# Nanobody replacements against a ribonuclease P protein

The target is the ribonuclease P protein component from Microthrixaceae.

Target sequence: MPSSQGSRPPVGLTWRLTGRQAFHSLRRAGRKGHSGPVTVISAPSSAARPRVAFALSRKVGTAVTRNLIRRRLRALMSEAEQQGRLPINDYLIVGAPAITTLSYPQLRDHLSAAVRSANRPRSGVAR

Starting nanobody, numbered sequentially along the chain: QVQLVESGGGLVQAGGSLRLSCAASGSISGVIQEGWYRQAPGKQRELVAAINSDGKTFYADSVKGRFTLSRDNAKNTVYLQMNSLKPEDTAVYYCNVVSDDFYWGQGTQVTVSS

A model of the two together, with the target as the first chain:
Amino acid sequence: MPSSQGSRPPVGLTWRLTGRQAFHSLRRAGRKGHSGPVTVISAPSSAARPRVAFALSRKVGTAVTRNLIRRRLRALMSEAEQQGRLPINDYLIVGAPAITTLSYPQLRDHLSAAVRSANRPRSGVAR
Amino acid sequence: QVQLVESGGGLVQAGGSLRLSCAASGSISGVIQEGWYRQAPGKQRELVAAINSDGKTFYADSVKGRFTLSRDNAKNTVYLQMNSLKPEDTAVYYCNVVSDDFYWGQGTQVTVSS
Repeated sequence: MPSSQGSRPPVGLTWRLTGRQAFHSLRRAGRKGHSGPVTVISAPSSAARPRVAFALSRKVGTAVTRNLIRRRLRALMSEAEQQGRLPINDYLIVGAPAITTLSYPQLRDHLSAAVRSANRPRSGVAR
Repeated sequence: QVQLVESGGGLVQAGGSLRLSCAASGSISGVIQEGWYRQAPGKQRELVAAINSDGKTFYADSVKGRFTLSRDNAKNTVYLQMNSLKPEDTAVYYCNVVSDDFYWGQGTQVTVSS
């Protein structure tokens, strides 16, 4: 695997979940995974790339705080995609207020666990 | 430990075809998605094609209509049929499987001469 040191996520990755129907479908029918203050909802994507949206209520903190968390989450999702660890799906990342207490490595661990849980296949799928 | 082994790479003239294969040495349970990435010299690794557990496929725009991804569950193998090859397709091609863990093959070189 390429080293993450000295590498940046590619510019132009699909980062926004577009379309109100896609967003509503995700919330209604998506599969959920949880880890600490991080919840990930995952659903099949219509795009050939992962699409990501964020739900951070005002209870999480100020707009500045929420933007910082959103930036960190976006960076972590891009890292996962570049490393081949992120299946092509639509993702909604929901943060509970305690998300502000996490260090970057803690956030990475919780996000990774929540993503894995949300994408876990139902029983019987093997290769 | 389960290993992914790519084969089918090589040198081909522009306009030609190659078929890449990715075989797993053992069973991988809980597969979410599998497919192919490629990396050309001096460039970042990019997705080429992927297939999820329900059979839906995804292709990079640069290969749509030319490459076809397929899976043979009986042989535990994923294939990438590459038609109408161009010099810009020259790269090392890597097989990837995502489950509770993630797996990469060693890579196979594809070189397309003009």

Every structure and effect here comes from comparing computed models of the interface, and nothing is measured.

## Trial 1: V98A

The starting nanobody is the first template, the best design so far on which replacements are made. Its CDR3 residue V98 rests against target P87. V98A is predicted to destabilize the complex greatly and is discarded. No reliable binding pose emerges, possibly because alanine is too short to cover the proline ring.

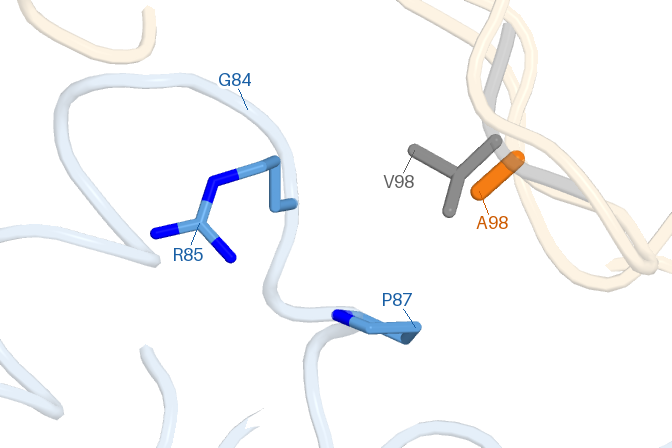
V98A beside target G84, R85 and P87, with the old side chain gray, the new one orange and target residues blue. In every panel, a dashed line is a polar contact in that particular model; some don't hold up in repeat predictions, and the text doesn't count them.

## Trial 2: V31F+S99A

V31 in CDR1 lies against target R127, while S99 in CDR3 has no lasting target contact. The pair is predicted to stabilize the complex and enters the template.

F31 meets target V125 and R127 and forms a backbone-to-backbone hydrogen bond with V125, while A99 finds no steady partner. Binder I28 and N96 gain contacts with target R127 and G84, respectively. The aromatic ring may offer more packing surface, but this trial cannot separate the two replacements.

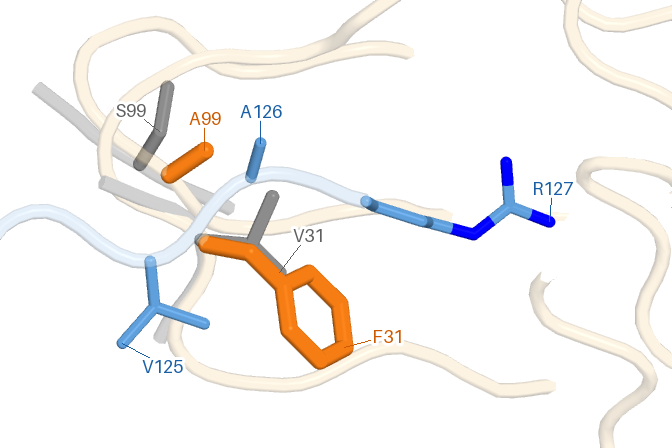
V31F+S99A, shown with target V125, A126 and R127.

## Trial 3: I32E

I32 in CDR1 nestles among target P87, N119 and P121. Glutamate here is predicted to destabilize the complex severely, so I32 stays. The variant has no dependable pose. A likely reason is the cost of stripping water from a carboxylate to place it between nonpolar proline rings.

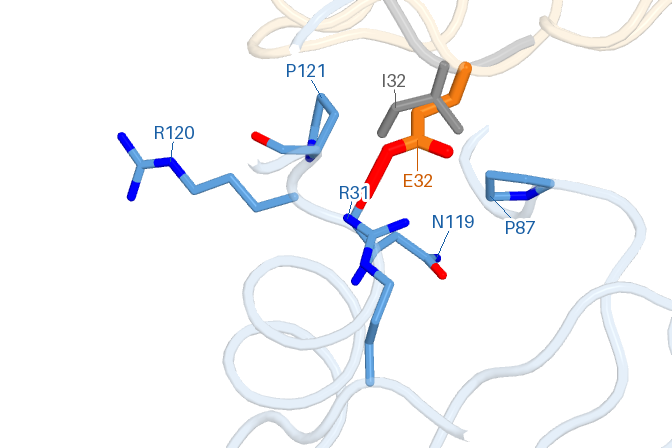
I32E with target P87, N119, R120 and P121.

## Trial 4: S53R

S53 in CDR2 only grazes target V125. The replacement is predicted to stabilize the complex and is carried forward. R53 just brushes target P121, while binder I28 and Q33 lose their packing against target R127 and I88, respectively. These contacts do not explain the gain.

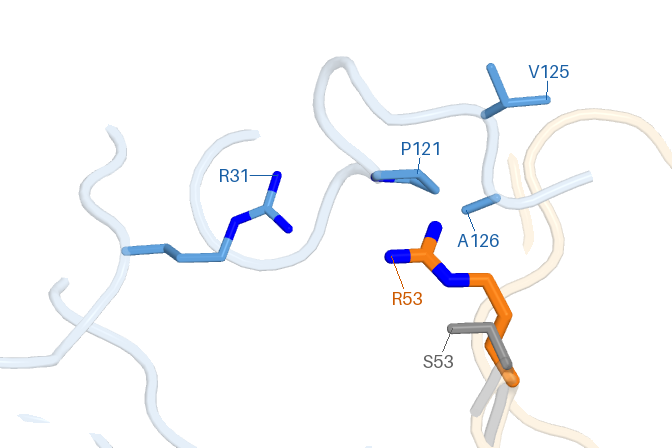
S53R with target R31, P121, V125 and A126.

## Trial 5: A99S

A99 in CDR3 now lies at the fringe of target R116. Restoring serine is predicted to destabilize the complex, and the template keeps alanine. S99 makes the same faint contact, so the difference may lie in loop shape or solvation. This suggests that S99A contributes to the gain in trial 2.

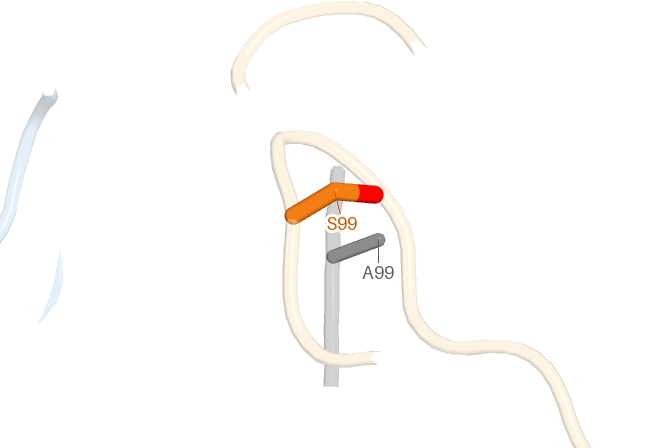
A99S, with no target residue near enough to draw.

## Trial 6: F58W

F58 in CDR2 leans on target A48 and I88. Tryptophan is predicted to destabilize the complex and is not adopted.

W58 retains both contacts and adds hydrogen bonds to the backbone of target S45 and A47. Binder G30 gains a backbone hydrogen bond with target V125, which binder R53 also presses against. The added contacts leave the loss unexplained, though the larger ring may fit less comfortably.

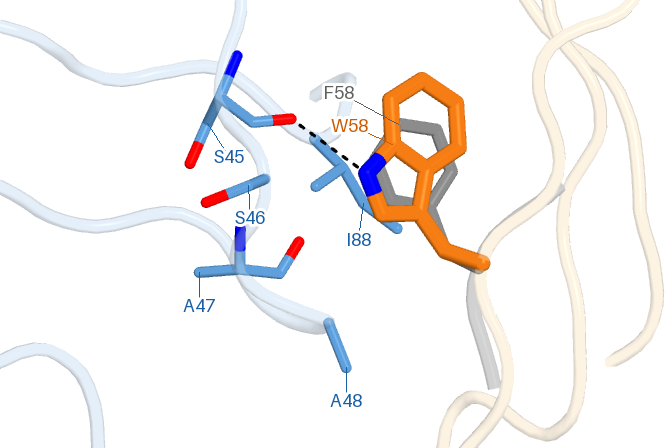
F58W with target S45, A47, A48 and I88.

## Trial 7: A50L

A50 in CDR2 scarcely reaches target I88. The replacement is predicted to destabilize the complex strongly, leaving the template unchanged. L50 packs against target I88, but the binder's framework residue L47 loses its own contact there. The longer side chain probably crowds out a well-placed neighbor.

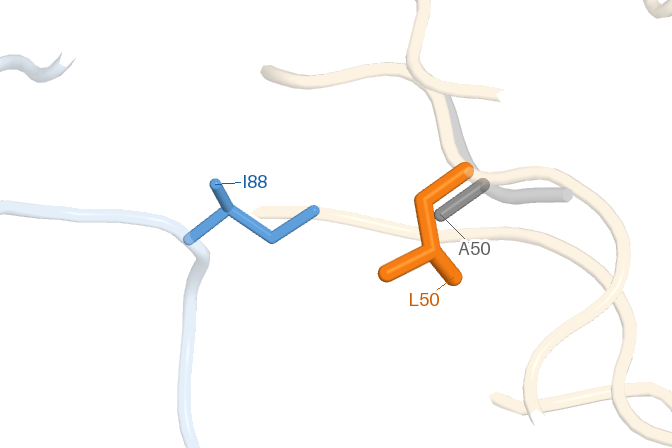
A50L beside target I88.

## Trial 8: F31I+R53D

In the template, F31 in CDR1 and R53 in CDR2 each skim target P121. Together the replacements are predicted to destabilize the complex greatly, and both are dropped.

I31 contacts target V125, A126 and R127, with a backbone hydrogen bond to V125. D53 forms a salt bridge with target R122, hydrogen-bonds to its backbone and touches target V125. Binder C22, G30 and Q33 also gain contacts. These gains do not account for the outcome, although most involve the target's C-terminal tail, which may be too flexible to anchor a binder.

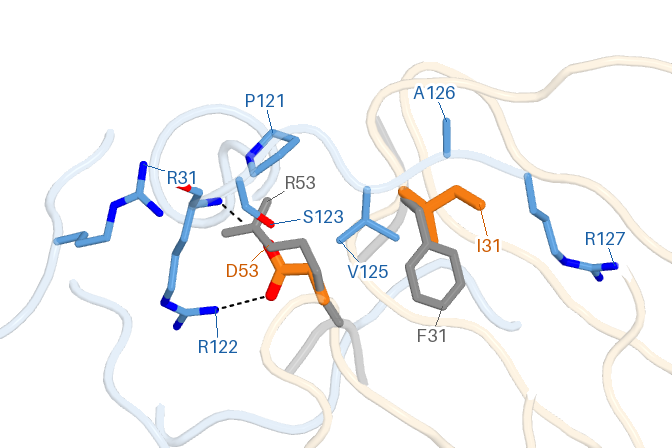
F31I+R53D with target P121, R122, V125, A126 and R127.

## Trial 9: F58Q+V98F

F58 in CDR2 covers target A48 and I88, and V98 in CDR3 meets target P87. This pair is predicted to destabilize the complex severely and is set aside. No trustworthy pose is found. Glutamine may give up aromatic packing, or phenylalanine may overfill the space at P87, and either could be responsible.

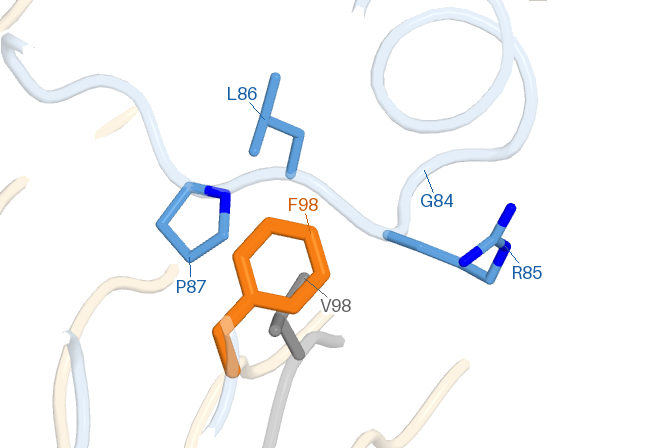
V98F with target G84, R85, L86 and P87.

## Trial 10: R53N

R53 in CDR2 has only a glancing contact with target P121. Asparagine is predicted to destabilize the complex, so arginine remains.

N53 lightly touches target P121 and V125. Binder I28 and N76 gain contacts with target R127, as does binder Q33 with target I88. However, framework Y37 loses its hydrogen bond to the backbone of target E81, which may outweigh those additions.

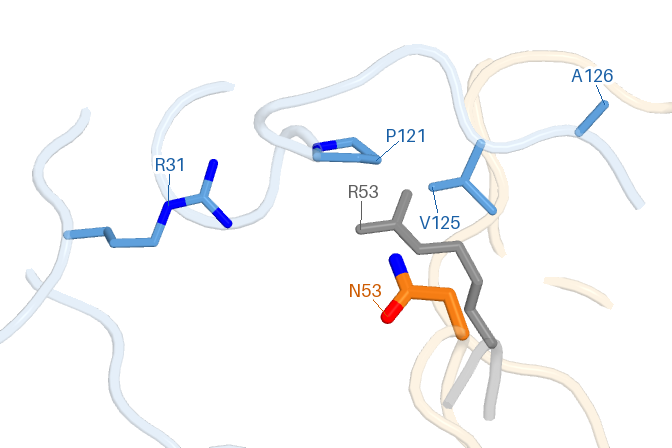
R53N with target R31, P121, V125 and A126.

## Trial 11: R53D+D101S

R53 in CDR2 grazes target P121, and D101 in CDR3 grazes target R116. The combination is predicted to destabilize the complex greatly, and neither replacement is kept. The pose is too uncertain to assign contacts. Both designs containing D53 fare poorly, but each carries a second replacement, so its role is unresolved.

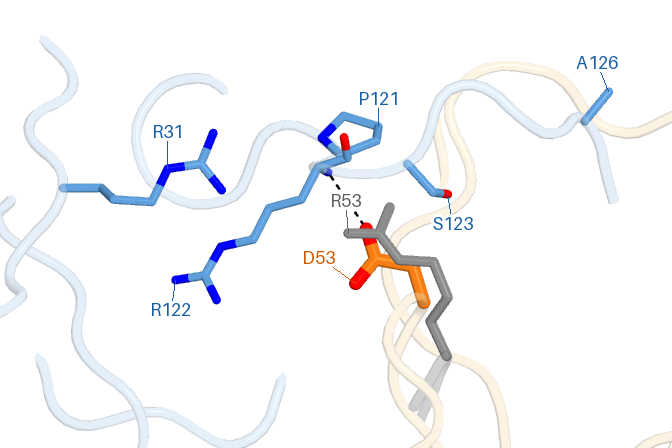
R53D with target R31, P121, R122 and S123.

## Trial 12: D101F

D101 in CDR3 sits just within reach of target R116. Phenylalanine is predicted to destabilize the complex sharply, and the template holds. No reliable pose remains. The aspartate may supply longer-range attraction to the arginine or support the loop's shape, roles that a bulky nonpolar ring would fill poorly.

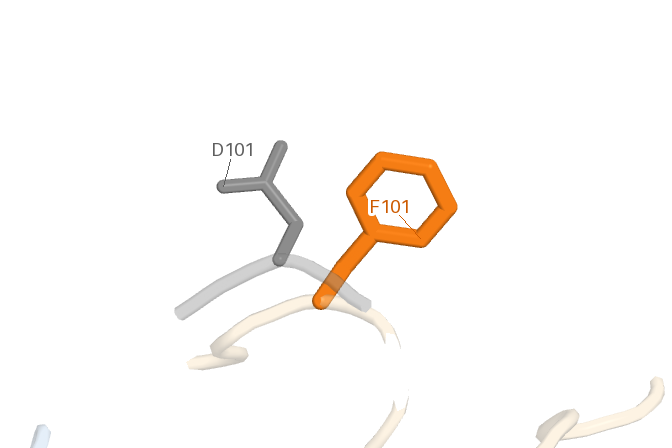
D101F, with no target residue close enough to show.

## Trial 13: R53P+D100P

R53 in CDR2 brushes target P121, while the backbone of D100 in CDR3 hydrogen-bonds to target R116. The prolines are predicted to destabilize the complex strongly and are rejected.

P100 loses the hydrogen bond and only skims R116. Binder P53, G30 and F31 gain contacts with target V125, and binder N76 with target R127. Proline restricts the backbone and lacks an amide hydrogen, so it could disturb either loop.

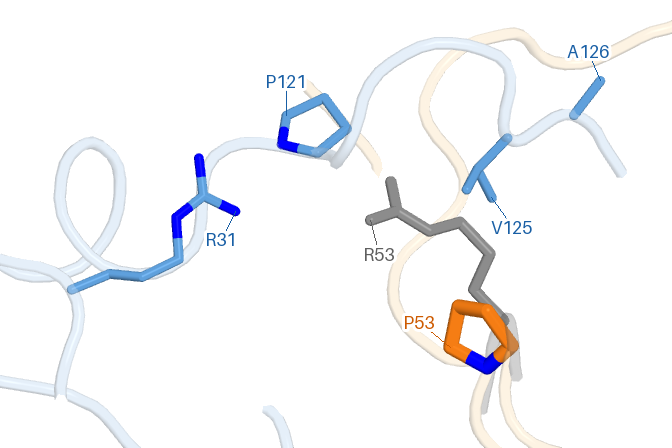
R53P with target R31, P121, V125 and A126.

## Trial 14: S29A

S29 in CDR1 has no persistent partner on the target. The replacement is predicted to leave stability essentially unchanged, and the template retains serine. A29 likewise makes no steady contact, suggesting that the hydroxyl matters little here.

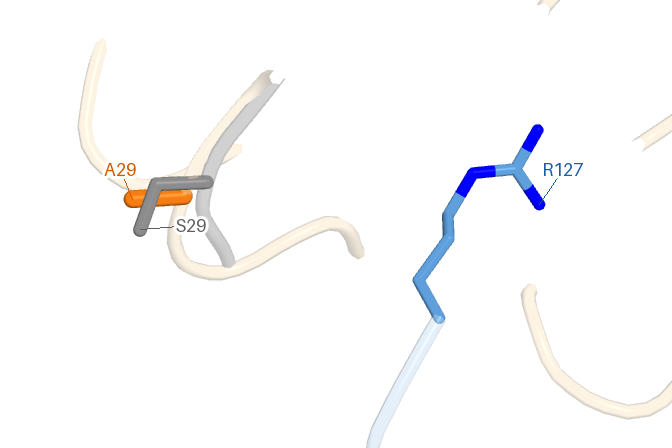
S29A with target R127.

## Trial 15: V98I

V98 in CDR3 rests on target P87. Isoleucine is predicted to stabilize the complex and joins the template. I98 keeps that contact and extends across target G84, R85 and L86. One extra carbon apparently fills available space while preserving valine's branching, consistent with the loss on shortening to alanine.

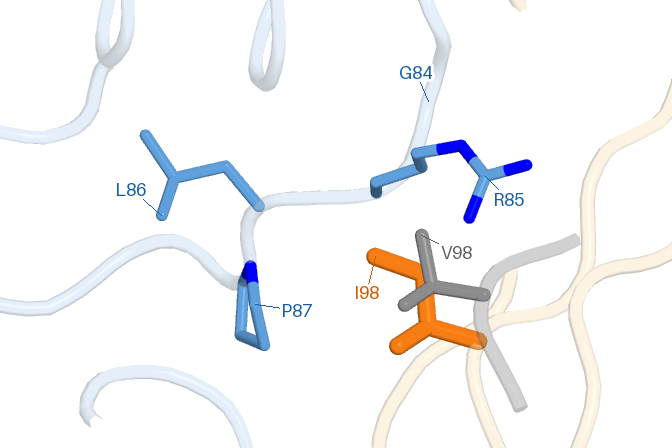
V98I with target G84, R85, L86 and P87.

## Trial 16: G30R

G30 in CDR1 makes faint contact with target P121 and V125. Arginine is predicted to destabilize the complex, so glycine stays. R30 settles against P121, but framework W104 loses its hydrogen bond to the backbone of target Q83. The long side chain may subtly alter how the nanobody sits.

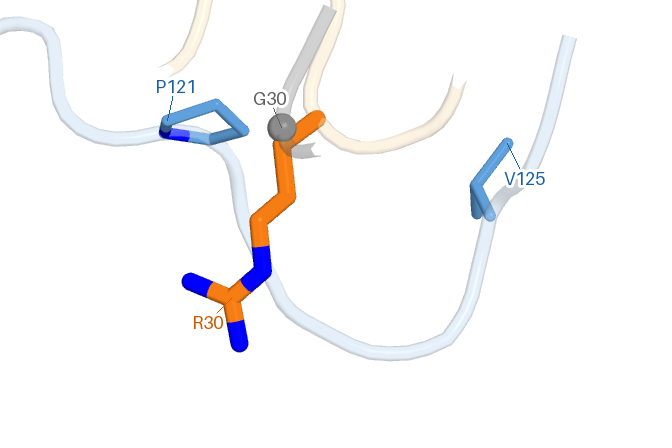
G30R with target P121 and V125.

## Trial 17: G30P+Q33N

In CDR1, G30 skims target P121 and V125, while Q33 lies on target P87 and hydrogen-bonds to the backbone of target I88. The pair is predicted to destabilize the complex greatly and is discarded.

The pose shifts, and P30 has no steady contact. N33 keeps the hydrogen bond and, with binder N52, packs against target I88. Binder F31 loses target R127, and binder I32 loses target N119 and P121. A stiffer backbone, a shorter side chain or both may displace CDR1.

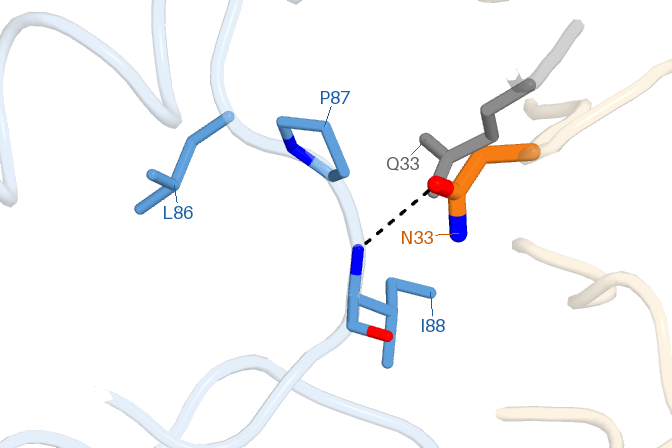
Q33N with target L86, P87 and I88.

## The resulting design

The best design comes from trial 15 and carries V31F+S53R+V98I+S99A. Together these replacements are predicted to stabilize the complex greatly relative to the start, and the interface is modelled with confidence.

Final sequence: QVQLVESGGGLVQAGGSLRLSCAASGSISGFIQEGWYRQAPGKQRELVAAINRDGKTFYADSVKGRFTLSRDNAKNTVYLQMNSLKPEDTAVYYCNVIADDFYWGQGTQVTVSS

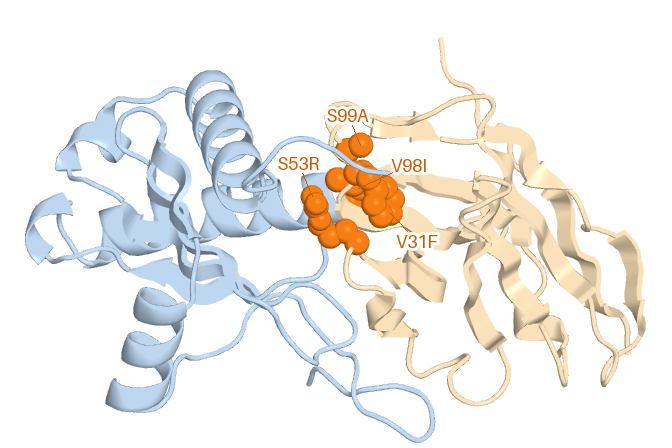
The whole final complex, with the target pale blue, the binder pale orange and side chains that differ from the start as orange spheres.

## What this target wants from a binder

The predictions favor closely fitted nonpolar side chains around the target's G84 to I88 loop. Binder I98 spans G84 to P87, binder I32 bridges P87 to N119 and P121, and binder L47 and F58 cover I88, with a small A50 alongside. The binder's aromatic F31 and F102 lie against target R127 and R85, respectively. Binder Q33, Y37, K56, N96 and W104 add hydrogen bonds to the target's backbone.

At the binder's periphery, the models prefer G30, R53, A99 and D101 despite their sparse contacts. They disfavor glutamate at binder position 32, alanine at 98 and extra bulk at 30, 50, 58 or 101. Loop prolines also fare poorly, though they appear only in paired replacements. Above all, the predictions favor preserving the fit around target P87 and I88 over collecting more contacts with the target's tail.